Designing a nanobody against limonene-1,2-epoxide hydrolase

The target is a bacterial limonene-1,2-epoxide hydrolase: MNNTTRALKFIEHWNNRDIDGIMDAMTDDCFYHNIPMDPQRGKEEIRPSLEAFIQMASNIEWIVHNIAENSDGIVLTERTDRFEINGQWMDILVMGVMEFKDGLICNWRDYFDMKAYEAETAKVLG

The starting nanobody, numbered sequentially along its chain: EVQLVESGGGVVQPGGSLRLSCVASRIIYSTSLMAWYRQTPGNQRDWLATIISEDKIYYADSVKGRFTVSRDNAKNTVYLQMNSLRPEDTALYYCRDYITFYWGQGTLVTVSS

Backbone model:
């Protein structure tokens, strides 16, 4: 199984709101960095932050527009990450990077516009 | 926007207890995800605990059994009850809102022998 397939299955877990599937796809010491923010390290810290978004959202729709894997097995995705919160959709345009170790995500970085994120959160939460 | 204000820090003896408060100004987020971190000089902030809901709270192994998080939704306040304090618990303690990703300014806890 190539890492492209692993990344698409990881995104499917998000679309299914499957926190256990999401966490099982990561190494125990996984590095998770929403680039405009501080990074998080390890499943112990990461799980609550991801689970919180899943609990707030009534629906999740992560749309992959483009995906590529380089010769080192690193996967790049262009996505729109959608969360339905309080009856309204929050849409974030994301460029993501996933690095793998032994078939598990060991480094996950998402690049996005923080002001756009703030505007979207204000829309659905305010 | 959202403002987070920590309070309740101070100087305590080893073995002592202290209760920290984190007040959030944004009323519409009564169910906001809140977390506690601490930081010593020259180090990254260490995650301590996260409350997702009133009945779902995660703790770091380093503080499990000694620290307890609780929430008062009517006051938009999250508490950190710290028991059996040790000198290595000396740090600047922060709360964080995981929806907007803002930090508070921190409250200093000193555990001196």
């Amino acid at each position: 199984m190539n890492n492209t397939t692993r990344a698409l299955k990881f995104i499917e877990h998000w679309n299914n709101r499957d926190i256990d599937g999401i966490m099982d796809a990561m190494t125990d010491d996984c590095f998770y960095h929403n680039i405009p923010m501080d990074p998080q390290r390890g499943k112990e810290e990461i799980r609550p932050s991801l689970e919180a978004f899943i609990q707030m959202a009534s629906n999740i729709e992560w749309i992959v527009h483009n995906i590529a894997e380089n010769s080192d097995g690193i996967v790049l995705t262009e996505r729109t990450d959608r969360f339905e919160i309080n009856g309204q959709w929050m849409d974030i345009l994301v460029m993501g990077v996933m690095e793998f170790k032994d078939g598990l995500i060991c480094n996950w970085r998402d690049y996005f516009d923080m002001k756009a994120y703030e505007a979207e959160t204000a829309k659905v939460l305010g | 926007e959202v403002q987070l204000v920590e309070s309740g820090g101070g100087v305590v003896q080893p073995g002592g207890s202290l209760r920290l408060s984190c007040v959030a100004s944004r009323i519409i987020y009564s169910t906001s995800l809140m977390a506690w971190y601490r930081q010593t000089p020259g180090n990254q902030r260490d995650w301590l605990a996260t409350i997702i809901s009133e009945d779902k709270i995660y703790y770091a192994d380093s503080v499990k059994g000694r620290f307890t998080v609780s929430r008062d939704n009517a006051k938009n306040t999250v508490y950190l009850q710290m028991n059996s304090l040790r000198p290595e618990d000396t740090a600047l303690y922060y709360c964080r809102d995981y929806i907007t990703f803002y930090w508070g300014q921190g409250t200093l806890v000193t555990v001196s022998s």

All structures and binding effects here are computed rather than measured, and they could be mistaken.

1. Compared with the starting design, does a mutant with R26M and S32Y in CDR1 bind the target better? Yes, predicted binding improves. Neither binder position has a steady contact with the target before or after, so the contacts do not explain the gain, and neither swap can be credited alone. Both are kept, and this mutant becomes the template, the best design so far, on which further swaps are made.

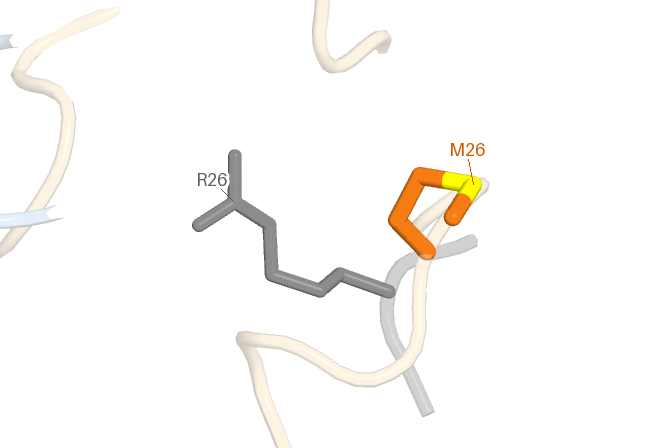
The R26M swap, with no target residue near enough to draw; close-ups show the old side chain in gray, the new one in orange and target residues in blue. Only one of the repeated predictions is pictured each time, with dashes for its possible hydrogen bonds; the text goes by what most predictions agree on, which may be fewer bonds.

2. Is there any binding benefit from S53P in CDR2? The prediction is no benefit and no harm. The binder's Ser53 only grazes the target's Gln55, whereas proline rests its ring against Ala52. Nearby, the binder's Leu33 trades contact with the target's Met56 for Ser49. These small changes may simply offset each other, and the template keeps serine.

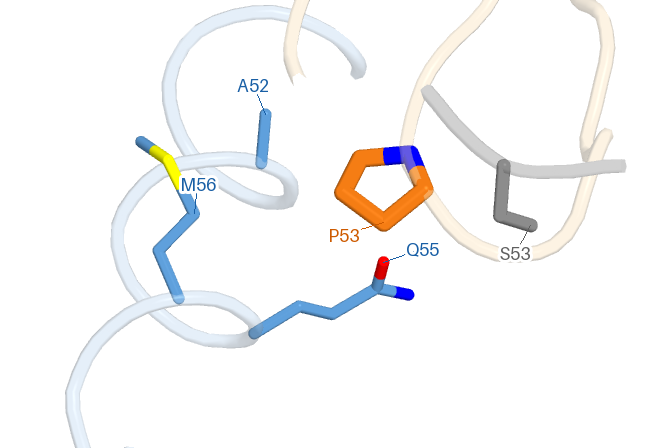
The S53P swap with the target's Ala52, Gln55 and Met56.

3. Following T31S in CDR1 and T50E in CDR2, how does the binder compare with the template? It is predicted to bind far worse. In the template, Thr31 lies against the target's Met56 and Thr50 against Pro48, but the mutant cannot be placed on the target with confidence. A long, charged glutamate plausibly fits badly beside a nonpolar proline ring, though the serine could share the blame. Both swaps are dropped.

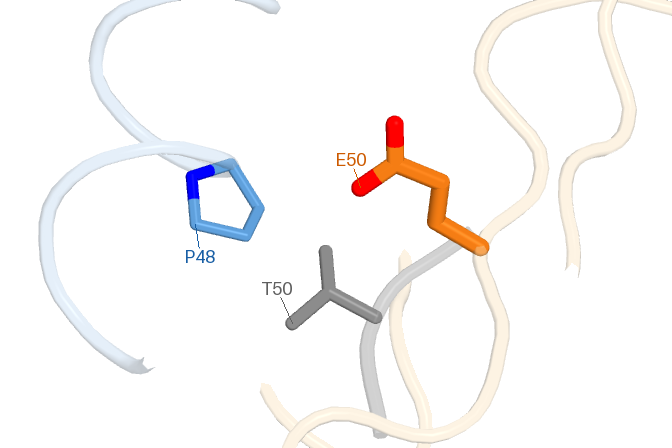
The T50E swap with the target's Pro48.

4. Does K56R in CDR2 improve binding over the template? No, predicted binding declines sharply. The binder's Lys56 forms a salt bridge with the target's Glu51. Arginine preserves it, leans on that glutamate and adds a hydrogen bond to Gln55. Elsewhere, the binder's Tyr37 loses its packing against the target's Glu45, and Tyr102 its hydrogen bond to Glu118. Those losses may matter, but the local contacts do not explain so large a drop. Lysine stays.

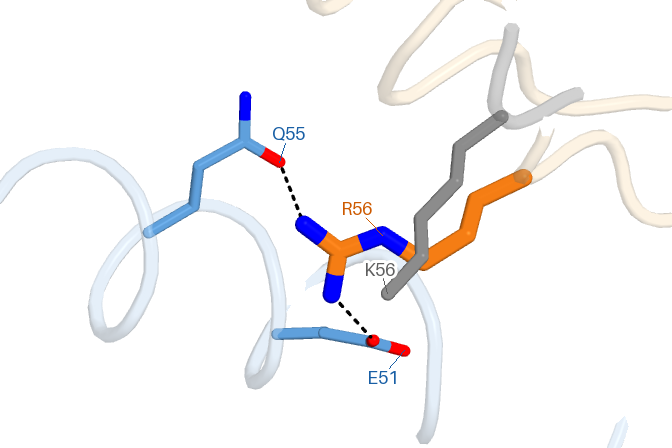
The K56R swap with the target's Glu51 and Gln55.

5. Is anything gained from T50L in CDR2? Nothing: it is a severe predicted liability. The binder's Thr50 sits against the target's Pro48, and with leucine there the complex has no reliable modelled arrangement. Leucine is nonpolar, which ought to suit proline, so the likelier trouble is size. Together with the glutamate mutant, this suggests little room at position 50. The template is unchanged.

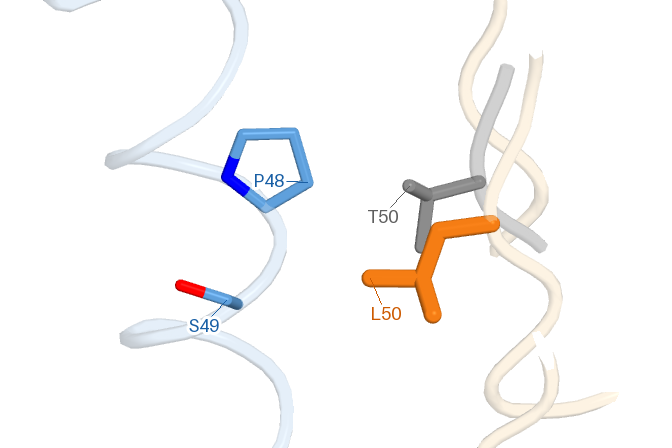
The T50L swap with the target's Pro48 and Ser49.

6. How does the binder fare against the template after L33A in CDR1? It is predicted to bind better. The binder's Leu33 presses against the target's Ala52 and Met56, while alanine just brushes Ala52. Less contact is favored here, perhaps because leucine crowds the target's helix and a methyl group lets neighboring residues settle more comfortably. Ala33 joins the template.

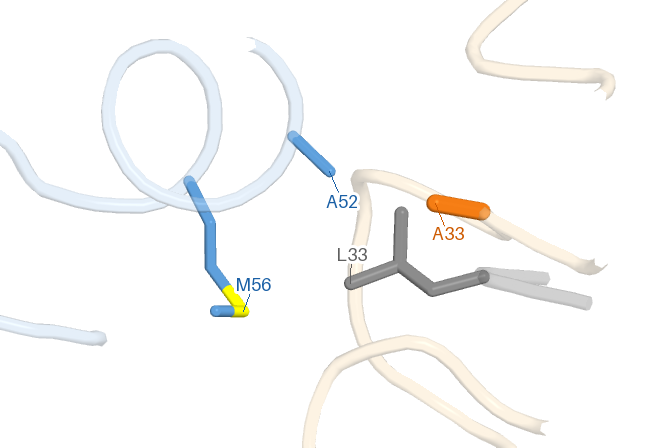
The L33A swap with the target's Ala52 and Met56.

7. Does a mutant with Y58N in CDR2 and R96N in CDR3 bind better than the template? No, predicted binding falls steeply. The binder's Tyr58 covers the target's Arg47 and Pro48 and hydrogen-bonds to Glu51, but the shorter asparagine hardly reaches Pro48. At position 96, arginine's faint contacts with the target's Met37, Asp38 and Gln40 disappear. The binder's Phe101 also leaves the target's Phe53, although Ala33 and Ile99 gain some packing. Losing the tyrosine looks the likelier cause, but it is not tested alone. Neither swap is kept.

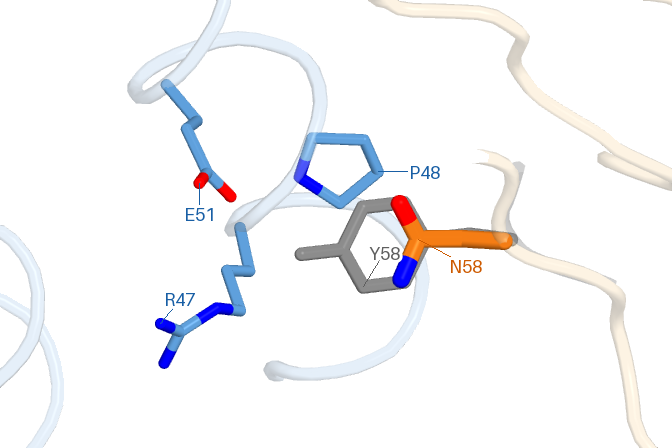
The Y58N swap with the target's Arg47, Pro48 and Glu51.

8. Does binding benefit from S53P and E54G in CDR2 together with F101G in CDR3? Yes, there is a predicted benefit. The binder's Pro53 nestles against the target's Ala52 and Gln55, while position 54 has no lasting contact either way. Gly101 gives up phenylalanine's packing against the target's Met37 and Phe53. At the target's Asp38, the binder's Arg96 gains packing and a hydrogen bond to the backbone, as Arg45 loses its salt bridge. Binder residues Asp61 and Ile99 also lose contacts, with Glu44 and Leu125 respectively. Removing a bulky ring may let CDR3 reseat itself, but no single swap can claim the gain, and proline alone was neutral earlier. All three enter the template.

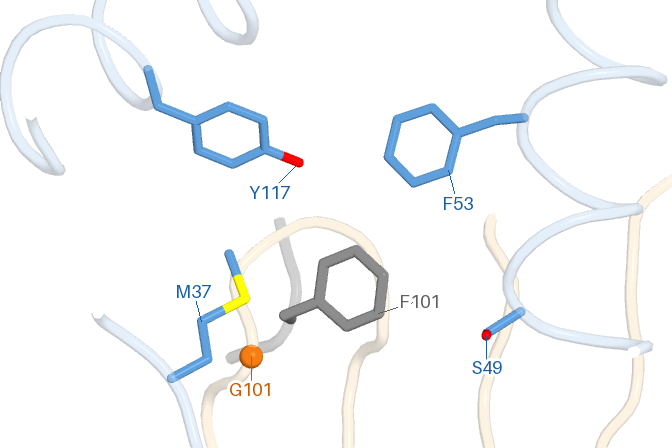
The F101G swap with the target's Met37, Ser49, Phe53 and Tyr117.

9. With T31I in CDR1, how does the binder compare with the template? It is predicted to bind comparably. The binder's Thr31 now only skims the target's Met56, and isoleucine finds no steady partner. Extra nonpolar surface presumably earns nothing unless it meets the target. Threonine remains.

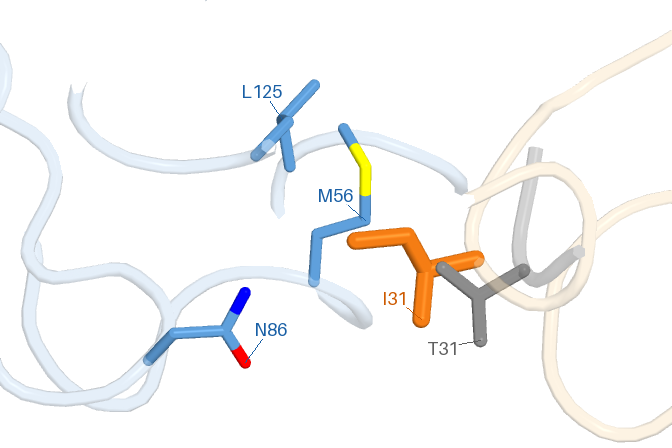
The T31I swap with the target's Met56, Asn86 and Leu125.

10. Does M34L in CDR1 improve binding? No, predicted binding is on a par with the template. Neither methionine nor leucine engages the target here, and this position usually points into a nanobody's core, where either can fit. A hydrogen bond from the binder's Gln44 to the target's Arg41 disappears at no evident cost. The swap is not adopted.

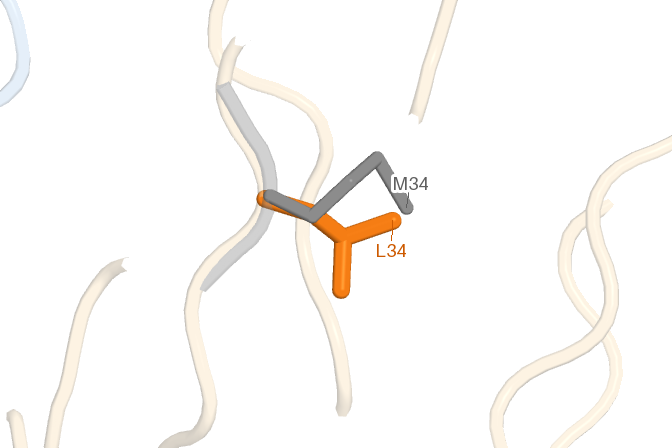
The M34L swap, with no target residue close enough to show.

11. Is there any advantage in Y32V in CDR1? Neither benefit nor harm is predicted. In the current template, Tyr32 reaches the target's Leu125, while the shorter valine meets Met56, exchanging one nonpolar partner for another. The binder's Tyr98 gains a hydrogen bond to the target's Gln40, and Gln44 loses its bond to Arg41. The trades appear to balance, and tyrosine stays.

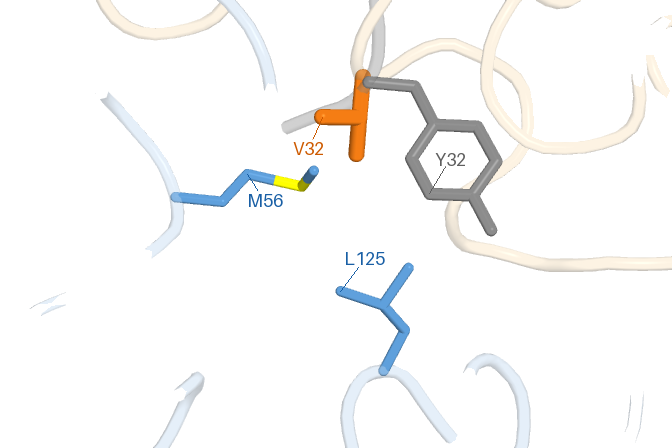
The Y32V swap with the target's Met56 and Leu125.

12. Following T31A in CDR1, with I99F and G101T in CDR3, how does the binder compare with the template? It is predicted to bind worse. Position 31 still just grazes the target's Met56. The binder's Ile99 fits against the target's Phe53, Met56 and Thr121, with a backbone hydrogen bond to Tyr117. Phenylalanine keeps these and extends to Ile85, Met90, Val124 and Leu125, while Thr101 meets Met37 and Met114. However, the binder's Tyr102 loses its bond to the target's Glu118, and Arg96 its packing against Asp38, where Arg45 and Trp103 gain contacts. The added bulk may displace CDR3, though the swaps cannot be separated. None is kept.

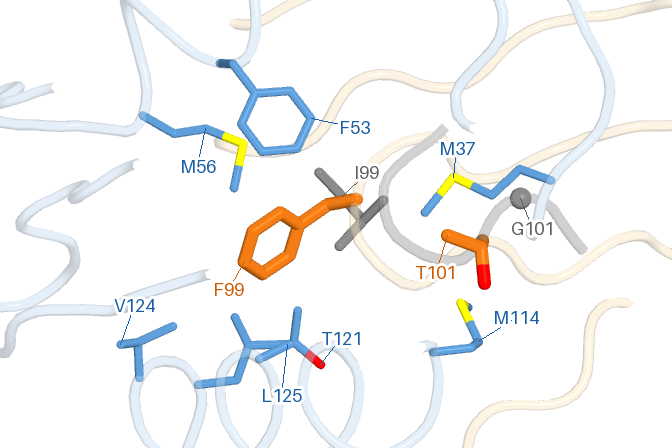
The I99F and G101T swaps with the target's Met37, Phe53, Met56, Met114, Thr121, Val124 and Leu125.

13. Does T50G in CDR2 bind better than the template? No, predicted binding is about level. Glycine gives up threonine's contact with the target's Pro48, but the binder's Trp47 and Tyr98 move against that proline, which may compensate. Further off, the binder's Tyr32 and Gln44 lose their contacts, and Asp61 regains its backbone hydrogen bond with the target's Glu44. Position 50 seems to tolerate shrinking much better than growing. The template retains threonine.

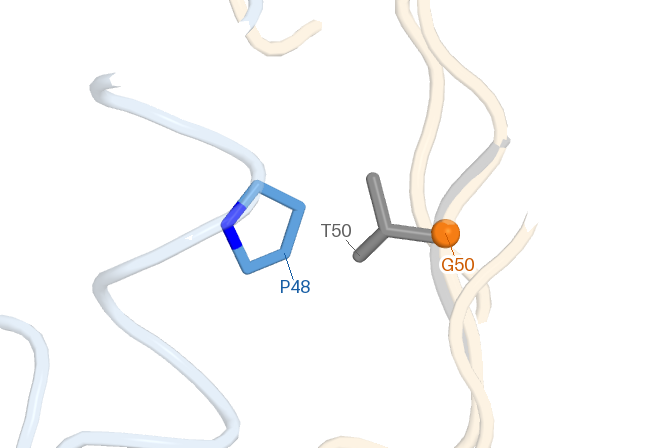
The T50G swap with the target's Pro48.

14. Does binding gain from T31I in CDR1 paired with I57T in CDR2? The prediction shows neither gain nor loss. Isoleucine at binder position 31 again loses the slight touch on the target's Met56, and position 57 stays clear of the target with either side chain. The binder's Tyr58 drops a hydrogen bond to the target's Arg47, suggesting that this bond is dispensable. The template stands.

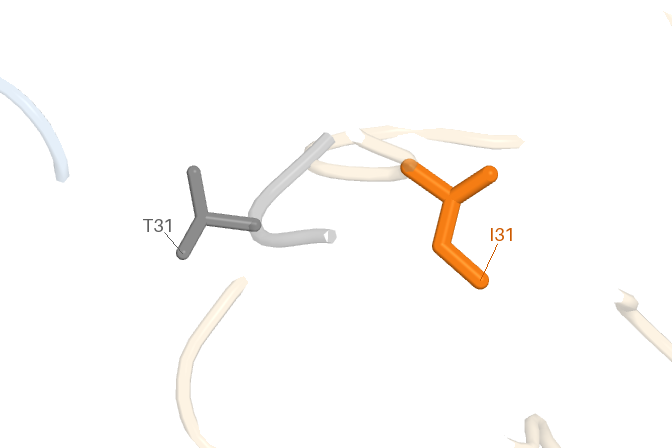
The T31I swap, with the old binder laid onto the new pose and no target residue near enough to draw.

15. After Y32N in CDR1, Y58K in CDR2 and T100I in CDR3, how does the binder compare with the template? It is predicted to bind much worse. The binder's Lys58 still touches the target's Pro48, but loses tyrosine's packing and hydrogen bonds with Arg47 and Glu51. Asn32 gives up the target's Leu125 and scarcely reaches Met56, and Pro53 parts from Gln55. Ile100 gains packing against the target's Tyr117, Glu118 and Thr121, evidently without making up the deficit. A flexible, charged lysine is probably a poor substitute for a flat ring, though the other swaps may contribute. All are discarded.

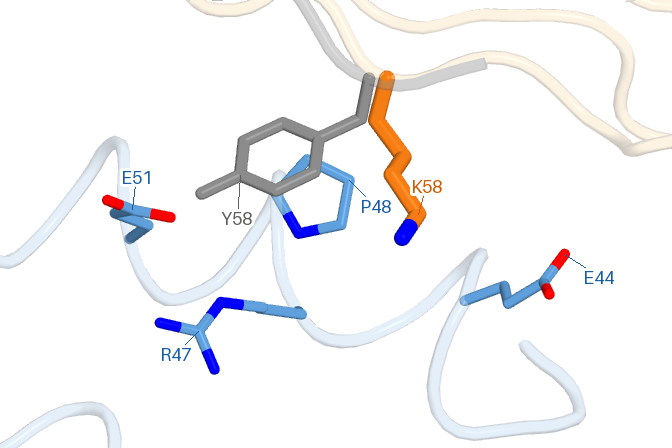
The Y58K swap with the target's Glu44, Arg47, Pro48 and Glu51.

16. Do I52L and Y58G in CDR2, with I99M in CDR3, improve on the template? No, predicted binding drops heavily. The binder's Gly58 makes none of tyrosine's contacts. Leu52 keeps the target's Ala52 and reaches Gln55, but leaves Pro48 and Glu51. Met99 preserves isoleucine's contacts and adds Leu125. The whole binder shifts, pulling its Tyr37 off the target's Glu45 and bringing its Asp46 near the like-charged Glu44. Weakened CDR2 packing around the target's Pro48 is a plausible cause, again without a single swap isolated. The template is retained.

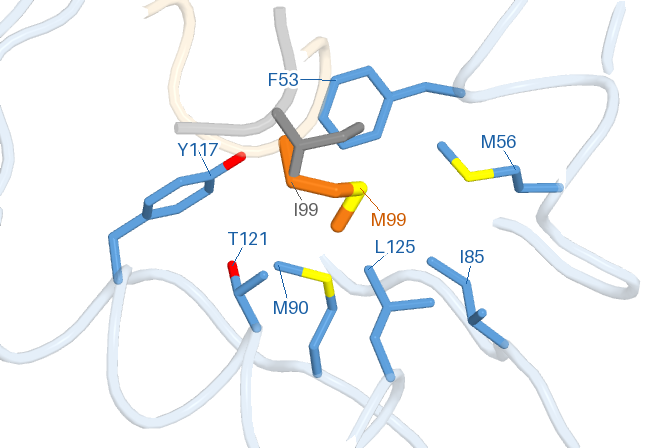
The I99M swap with the target's Phe53, Met56, Ile85, Met90, Tyr117, Thr121 and Leu125.

17. Is there any binding benefit from P53I in CDR2? None is predicted, and no harm either. The binder's Pro53 touches the target's Ala52 and Gln55, while isoleucine keeps only Gln55. As with the earlier exchange of serine for proline, the side chain here seems to matter little. Proline stays.

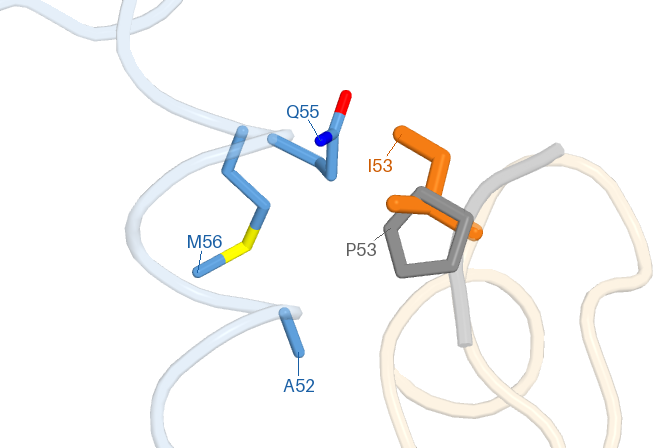
The P53I swap with the target's Ala52, Gln55 and Met56.

18. With K56R made on the current template, how does the binder compare? It is predicted to bind about equally well. Arginine at this CDR2 position maintains the salt bridge to the target's Glu51 and avoids lysine's close approach to the like-charged Arg47, while the binder's Tyr58 loses its hydrogen bond to Arg47. The same swap was very costly in mutant 4, so its effect apparently depends on the surrounding residues. Lysine is kept.

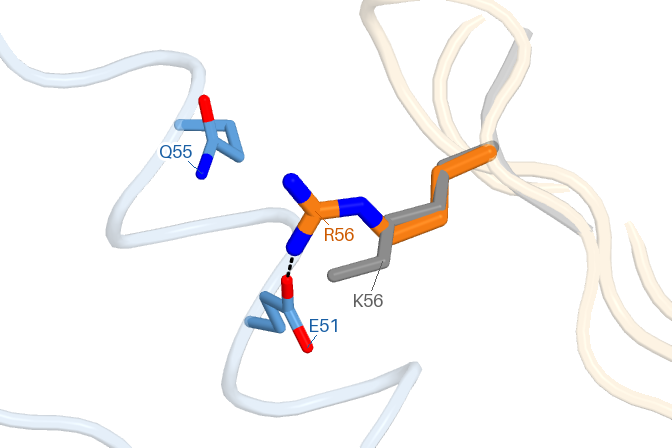
The K56R swap with the target's Glu51 and Gln55.

The best design overall is mutant 8, which carries R26M, S32Y, L33A, S53P, E54G and F101G. It is predicted to bind far better than the starting nanobody, with a confidently modelled interface.

Its sequence is: EVQLVESGGGVVQPGGSLRLSCVASMIIYSTYAMAWYRQTPGNQRDWLATIIPGDKIYYADSVKGRFTVSRDNAKNTVYLQMNSLRPEDTALYYCRDYITGYWGQGTLVTVSS

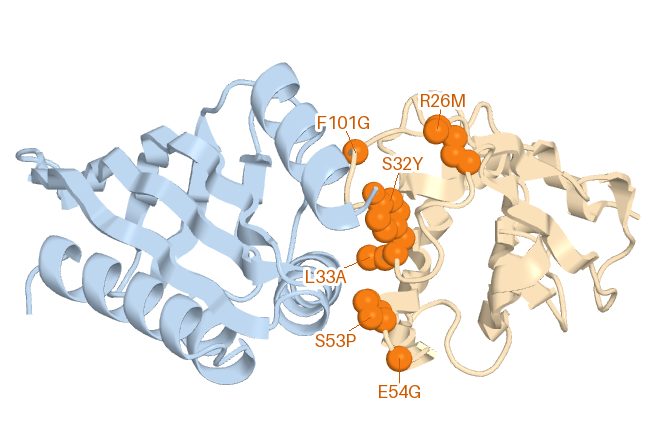
The whole final complex, with the target in pale blue, the binder in pale orange and side chains that differ from the start as orange spheres.

The predictions favor a binder that fits closely along the target's helical stretch from Glu44 to Met56. Tyrosine at binder position 58 appears central, offering a ring to Arg47 and Pro48 and a hydrogen bond to Glu51. Every mutant lacking it is predicted to bind far worse, although each also carries other swaps. Beside it, the favored design has nonpolar Ile52 against Pro48, Glu51 and Ala52, and positive Lys56 paired with Glu51. Arginine there is at best equal.

In CDR3, the predictions favor a medium-sized nonpolar residue, Ile99, against the target's Phe53, Met56 and Thr121. The binder's Arg96 and Trp103 hydrogen-bond to the target's Asp38, and Tyr102 to Glu118, while framework residues Tyr37 and Trp47 cover the Glu44 and Glu45 end of the helix. Most of these supporting roles are inferred from contacts alone.

Small side chains are favored at several binder positions: alanine at 33, threonine or glycine at 50 and, less certainly, glycine at 101. Positions 31, 32, 34, 53 and 57 tolerate some variation. The predictions argue against enlarging position 50, removing Tyr58, or adding bulk to CDR3 merely to touch more of the target.